A tryptophan on a strand of the target, a bacterial SnoaL-like domain-containing protein, is the most distinctive residue of this site, which also takes in an alanine-rich helix and a loop with two consecutive prolines.

Target sequence: MSLNAFDRLALADLVHLYASAVDDRRFDDVVELFTETAELRLPDPPRSLEPVHRHHGRDGVRAAMAALAAVNRTEHAIVGEVYAARDDDSDYALGRITCIAHHWSVSGEQITDLVWHLRYDDEYLRTRAGWRIHGRALTINAIETRSVRRLRGRP

The starting design is a two-helix minibinder of 67 residues: GESSEEKAEELEKKAKEAKKVMAKYDKLAKKILKLAKKSGVDLEKVKEILRKIRLKLVEKLFGPMLV

Predicted complex (target, then binder):
């Protein structure tokens, strides 16, 4: 079973809107991309690179965003997108998304980039308002840290 | 489990504490470098050790808080 072209484009829009909204700290927009009963599952490095922490519902998603206060700027680069329909439910889709996420922090004159090479395993539901993320499980494949010479401030 | 509001408050506290720890580390690293310069030890080796420790500390403190 494959998704039609319109659904594939709508799911891609959803995935890229998440990245854009998180990077802009538009958290009301992030929350709206999820269903009311969605689950966001996050890793706990260095203990676990697997998605071990559960954040339930839109309130849970918003709560998870609070941690971004620790960093000055992020960039979620979406570098791979594979979508599939479930054969038994045309209103249900799956996604495997590859992302390289940069997290920049500034302390005095030192700038550090903490990079997650990660995979989202996504579940999506078609609602009356369009497609929404119903589940997102984040697995880290690799972590890099590096010094950065210059960082543009947020507007 | 905890409510979403309690989870958000905990994450905000962890973020603030991580920033404070990094600031304290950076101040300590400056003092260590001043002492190393006066003592005649291998200054470049001390700088490299401090850099490696800093990167590990950033990963430990900030890694669990990302999305």
């Amino acid at each position: 079973m494959s998704l039609n072209a319109f659904d594939r484009l709508a799911l891609a829009d959803l995935v890229h809107l998440y990245a854009s909204a998180v990077d802009d700290r538009r958290f009301d927009d992030v929350v709206e991309l999820f269903t009311e009963t969605a689950e966001l599952r996050l890793p706990d490095p260095p203990r676990s690179l697997e998605p071990v922490h559960r954040h339930h519902g839109r309130d849970g998603v918003r709560a998870a965003m609070a941690a971004l206060a620790a960093v000055n700027r992020t960039e979620h680069a979406i570098v791979g997108e594979v979508y599939a329909a479930r054969d038994d439910d045309s209103d249900y889709a799956l996604g495997r998304i590859t992302c390289i996420a940069h997290h920049w922090s500034v302390s005095g004159e030192q700038i550090t980039d903490l990079v997650w090479h990660l995979r989202y395993d996504d579940e999506y539901l078609r609602t009356r308002a369009g497609w929404r993320i119903h589940g997102r499980a984040l697995t880290i494949n690799a972590i890099e840290t590096r010094s950065v010479r210059r960082l543009r401030g947020r507007p | 489990g905890e409510s979403s509001e309690e989870k958000a408050e905990e994450l905000e506290k962890k973020a603030k504490e991580a920033k404070k720890v990094m600031a304290k580390y950076d101040k300590l690293a400056k003092k260590i470098l001043k002492l190393a310069k006066k003592s005649g030890v291998d200054l470049e080796k001390v700088k490299e050790i401090l850099r490696k420790i800093r990167l590990k500390l950033v990963e430990k403190l900030f890694g669990p808080m990302l999305v």

That tryptophan is the target's W116. Each trial makes one or two replacements in the incumbent, the best design so far. All structures and changes in binding described here are predictions, not measurements.

## Trial 1: A15L

A15L enlarges an alanine in the binder's first helix. Its contacts are unknown, because the starting design cannot be placed reliably on the target. The prediction is that this probably makes a worse binder. The variant cannot be placed either, so no contact explains the loss.

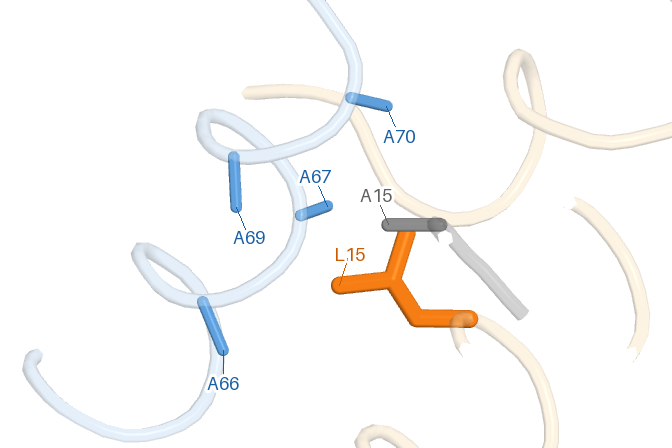
A15L, with the old side chain in gray, the new one in orange, and target residues A66, A67, A69 and A70 in blue. In every panel, a dashed line is a polar contact in that particular model; the text counts only contacts that most of the models share.

## Trial 2: S39A

S39A removes a hydroxyl from the binder's first helix. Following this replacement, the binder is expected to hold the target about as tightly as the incumbent. Its placement remains uncertain, and the serine stays.

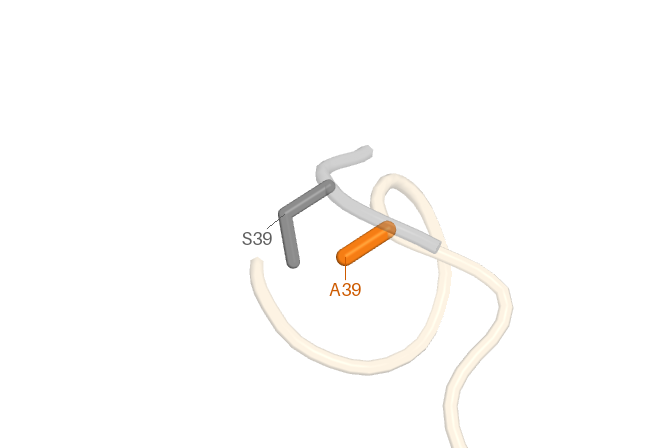
S39A, with no target residue near enough to draw.

## Trial 3: A23M

A23M puts a long, flexible side chain on the binder's first helix. Under this replacement, predicted binding is essentially unaffected. No clear binding arrangement emerges, and the methionine is dropped.

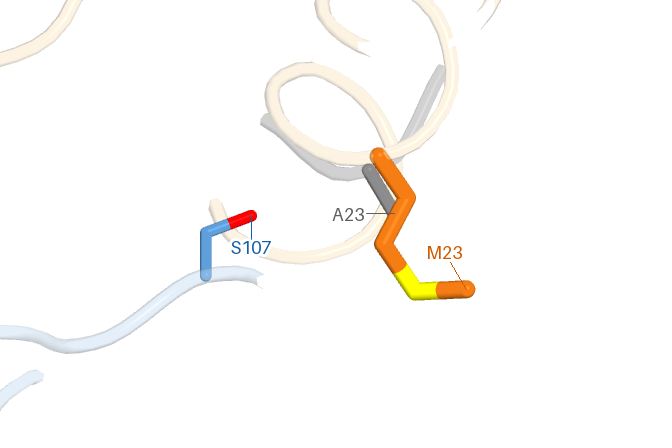
A23M, shown with target residue S107.

## Trial 4: K19D and A23L

K19D reverses a charge on the binder's first helix, while A23L adds bulk a turn away. Introduced into the incumbent, the pair produces a predicted loss in binding. Without a dependable model of the complex or a test of either alone, the blame cannot be assigned.

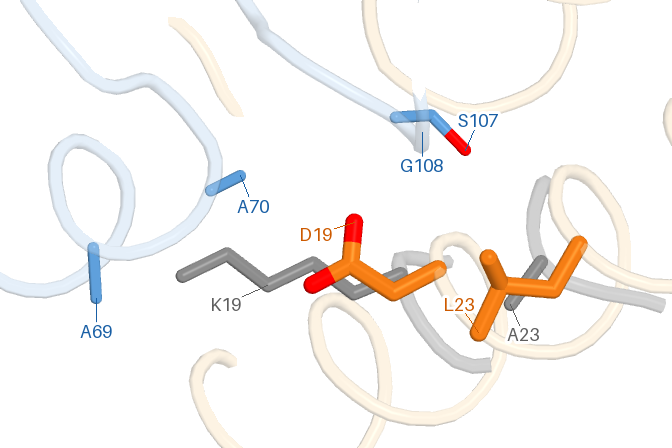
K19D and A23L, with target residues A69, A70, S107 and G108.

## Trial 5: S4L and L55Y

S4L adds a hydrophobic side chain near the binder's N-terminus, and L55Y puts an aromatic ring on its second helix. The computed result is probably a weaker binder. Contacts remain unresolved, either replacement could be responsible, and neither is kept.

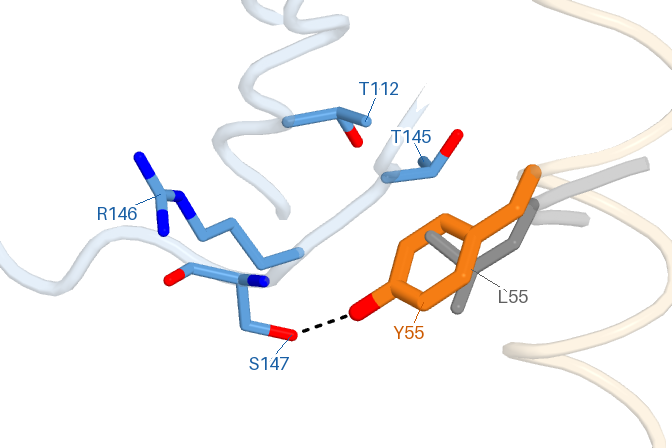
L55Y, with target residues T112, T145, R146 and S147.

## Trial 6: L55Q

L55Q exchanges the same binder leucine for polar glutamine. After this change, the design is predicted to bind about as tightly as the incumbent. It still has no settled position on the target, and the leucine stays.

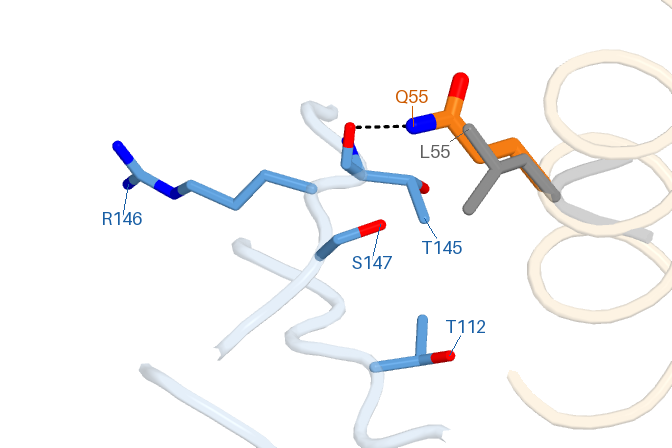
L55Q, with target residues T112, T145, R146 and S147.

## Trial 7: L11I

L11I moves the branch point of a side chain in the binder's first helix without changing its size. With isoleucine here, modelled binding is much the same. The complex is too uncertain to show how it fits, and the incumbent stands.

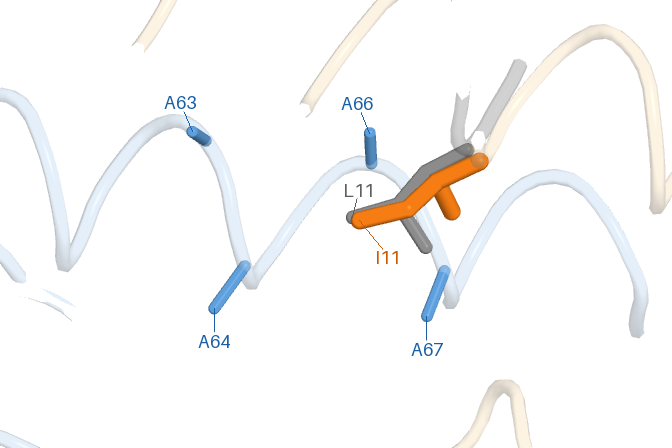
L11I, with target residues A63, A64, A66 and A67.

## Trial 8: E12Y

E12Y trades a negative charge on the binder's first helix for a neutral ring. Placed in the incumbent, it produces no net change in predicted binding. No trustworthy contacts appear, and the tyrosine is set aside.

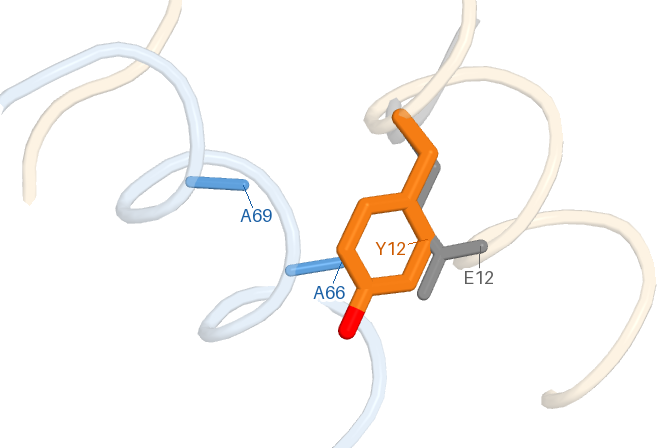
E12Y, with target residues A66 and A69.

## Trial 9: G63A

G63A adds a methyl group late in the binder's second helix. By prediction, this is probably a neutral change. Alanine generally favors helices more than glycine does, but the binder's placement stays unresolved and the starting design remains the incumbent.

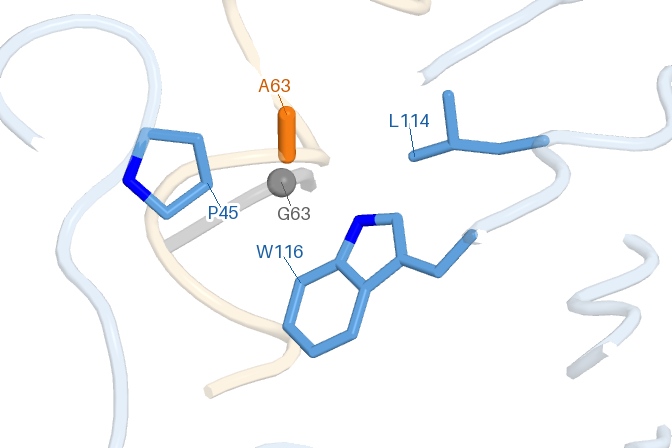
G63A, with target residues P45, L114 and W116.

## Trial 10: M65L

M65L swaps the methionine at the end of the binder's second helix for leucine. Following this replacement, the design is predicted to bind more tightly, and it becomes the incumbent.

The binder now takes a definite position, with its L65 resting against target A67. Leucine is branched and less flexible than methionine, which may help it settle on the small nonpolar surface an alanine offers.

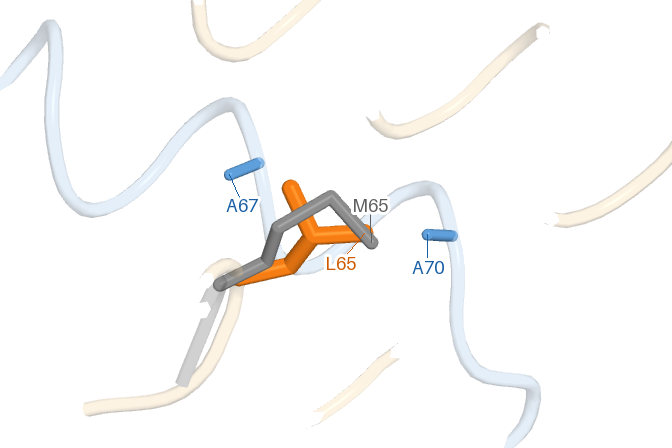
M65L, with target residues A67 and A70.

## Trial 11: S4W

S4W replaces a binder serine that lies against target D59 and hydrogen-bonds to the backbone of target G60. Under this replacement, computed binding is about the same, so the serine stays.

The tryptophan spreads over target H55, H56, D59, G60 and A63, but the hydrogen bond disappears and binder L55 loses touch with target T112. The gains and losses plausibly cancel.

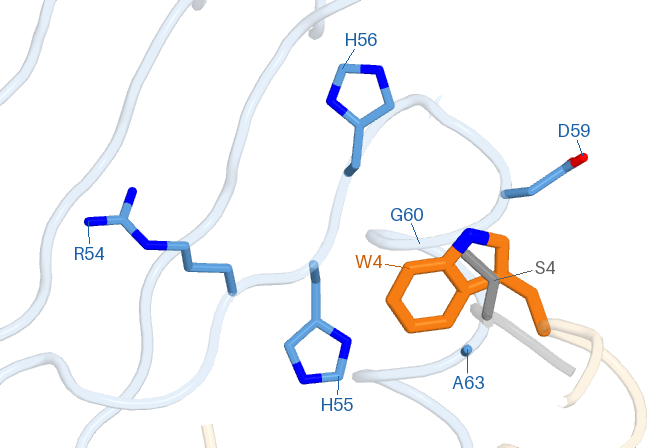
S4W, with target residues R54, H55, H56, D59, G60 and A63.

## Trial 12: G63A

G63A returns, now in a binder whose glycine just grazes target P45, L114 and W116. Introduced into this incumbent, it produces no net change in expected binding. The alanine packs against target P45, apparently too small an addition to matter, and is not kept.

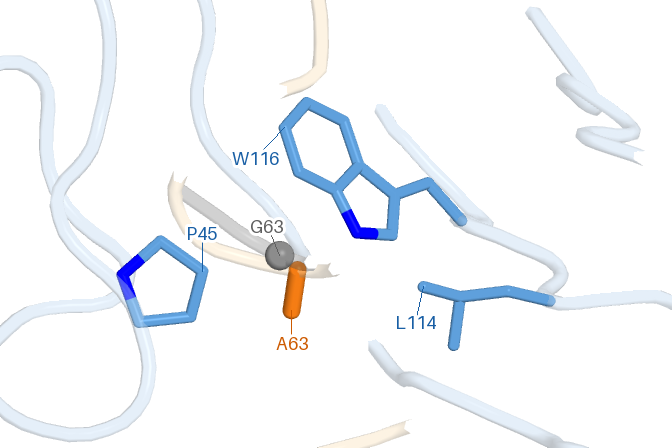
G63A, with target residues P45, L114 and W116.

## Trial 13: L35A

L35A trims a leucine in the binder's first helix that has no lasting contact with the target. The prediction points to a probably better binder, and the replacement is carried forward.

The alanine makes no lasting contact either, and binder K19 loses a hydrogen bond to the backbone of target A69. The contacts do not explain this gain.

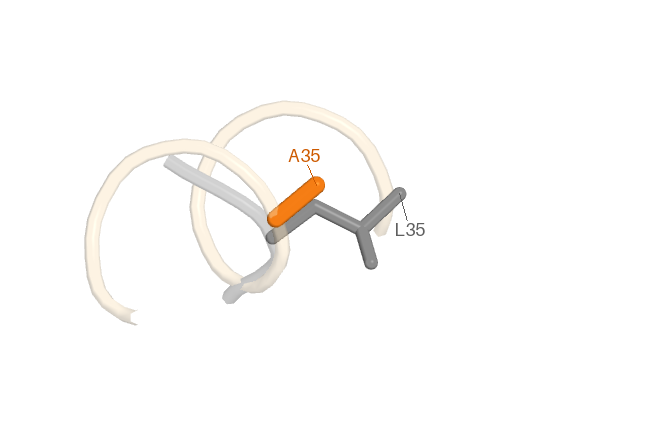
L35A, with no target residue within drawing range.

## Trial 14: L11W

L11W puts the largest side chain where a binder leucine meets target A67. Following this replacement, the design is predicted to bind far less tightly, and it is discarded.

The binder can no longer be placed with confidence. The rigid indole is probably too bulky to fit against the target's helix.

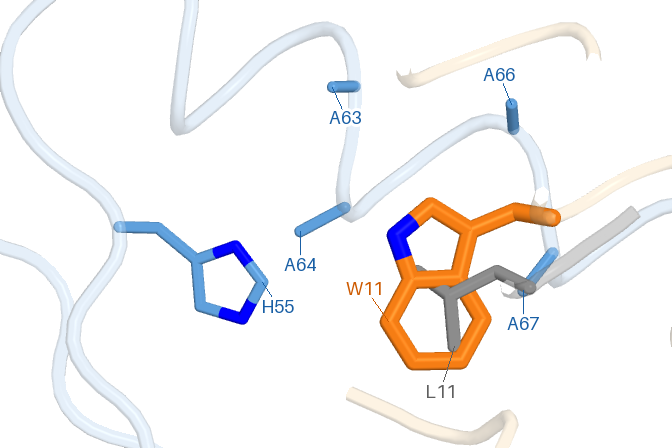
L11W, with target residues H55, A63, A64, A66 and A67.

## Trial 15: L11Y

L11Y puts tyrosine in place of that same leucine beside target A67. Under this replacement, predicted binding is worse, and the leucine stays.

The tyrosine hydrogen-bonds to target H55 and covers target A64, A66 and A67. Binder A15 reaches target A69 and A70, and binder K19 regains its hydrogen bond to the A69 backbone. At the other end, however, binder L65 leaves target A67, binder L66 leaves target V71, and the backbone of binder V67 loses its hydrogen bond to target H103. A large ring here seems to shift the binder at the expense of its C-terminal tail.

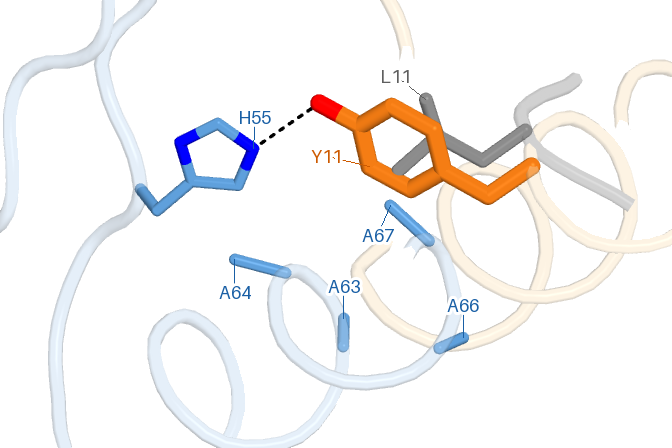
L11Y, with target residues H55, A63, A64, A66 and A67.

## Trial 16: E12K

E12K reverses the charge of a binder glutamate that has no consistent target contact. Introduced into the incumbent, it produces a large gain in predicted binding and is kept.

The lysine lies against target A66. Binder L11 moves from target A67 to A64, while binder V67 gives up target L42 and A64. Lysine's slender hydrocarbon stem may suit the alanine surface, and its charge may help, though no salt bridge to the target appears. Removing the negative charge with tyrosine made little difference, but that was in the starting design.

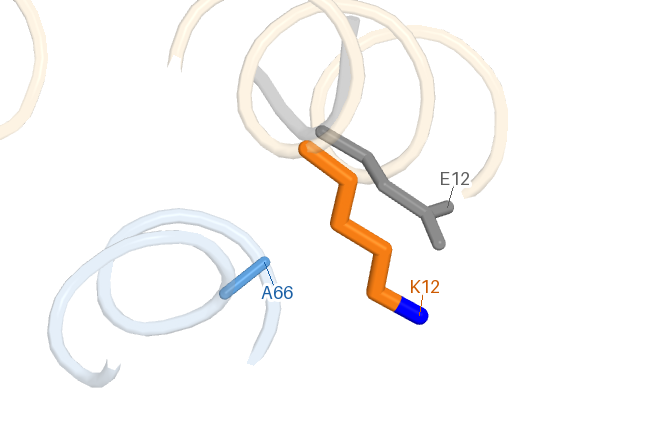
E12K, shown with target residue A66.

## Trial 17: A23Q

A23Q lengthens a binder alanine that makes no stable contact with the target. The modelled change is probably neutral. Glutamine finds no steady partner either and is dropped. As with methionine earlier, extra length here seems to offer little.

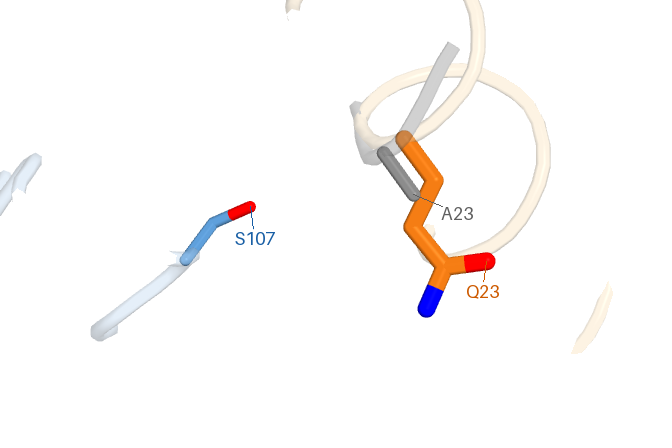
A23Q, shown with target residue S107.

## Trial 18: L55F and K60E

Both replacements fall in the binder's second helix. L55F changes a leucine touching target T145 and R146, and K60E changes a lysine that only brushes target P46. With the pair in place, the design is expected to bind more tightly, and both are kept.

The phenylalanine spans target T112, T145, R146 and S147, while the glutamate settles against target P46. Binder E59 gains a contact with target L114 as binder L66 loses one. A flat ring may cover these strands well, but neither replacement was tested alone. The similar tyrosine was part of a losing pair, albeit with an extra hydroxyl and in a different background.

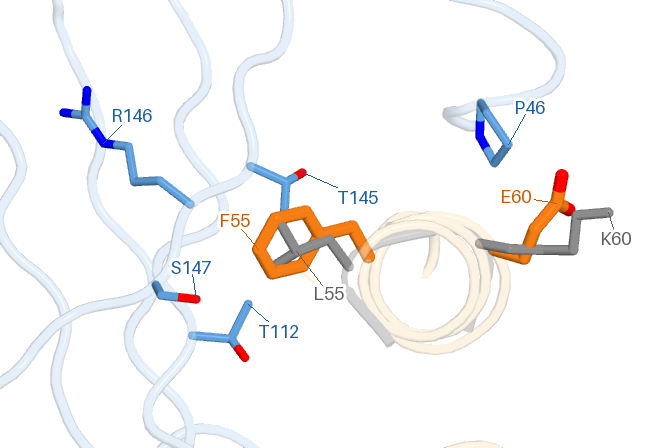
L55F and K60E, with target residues P46, T112, T145, R146 and S147.

The best design overall carries M65L, L35A, E12K, L55F and K60E. It has a confidently modelled interface and is predicted to bind far better than the start.

Final sequence: GESSEEKAEELKKKAKEAKKVMAKYDKLAKKILKAAKKSGVDLEKVKEILRKIRFKLVEELFGPLLV

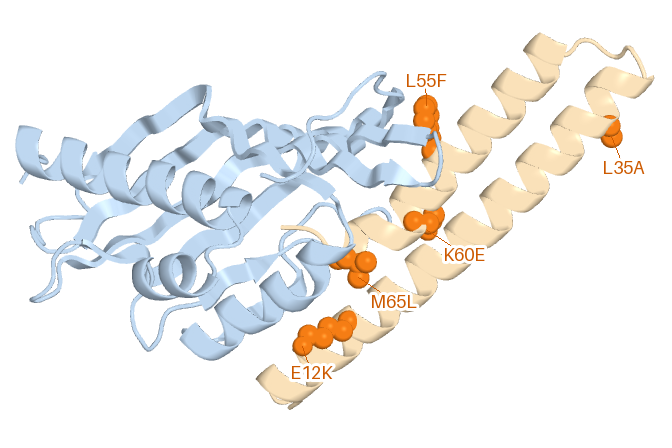
The final complex, with the target in pale blue, the binder in pale orange, and side chains that differ from the start as orange spheres.

## What this target wants

Along the target's alanine-rich helix, the predictions favor small or aliphatic surfaces. Binder A8, L11, K12, L65 and K19 meet target A63, A64, A66, A67 and A70 respectively, though the ring of binder F62 also fits against A70. Lysine at 12 and leucine at 65 each have support from a single replacement. Nearby, binder S4 and K7 hydrogen-bond to the backbones of target G60 and R54.

On the strands, the favored design mixes packing with hydrogen bonds. Binder F55 and V58 supply nonpolar cover, while binder D26, R54 and E59 bond to target S107, T112 and T145. Binder E60, supported only together with F55, meets the proline loop. In the tail, binder L66 sits against target V71, H103 and W116, and binder V67 touches target M65 and L68 while its backbone bonds to target H76 and H103.

The predictions argue against large aromatics at binder position 11, and against adding contacts at the cost of the tail's grip or an existing hydrogen bond. They also favor alanine over leucine at binder position 35, so a residue can matter without touching the target.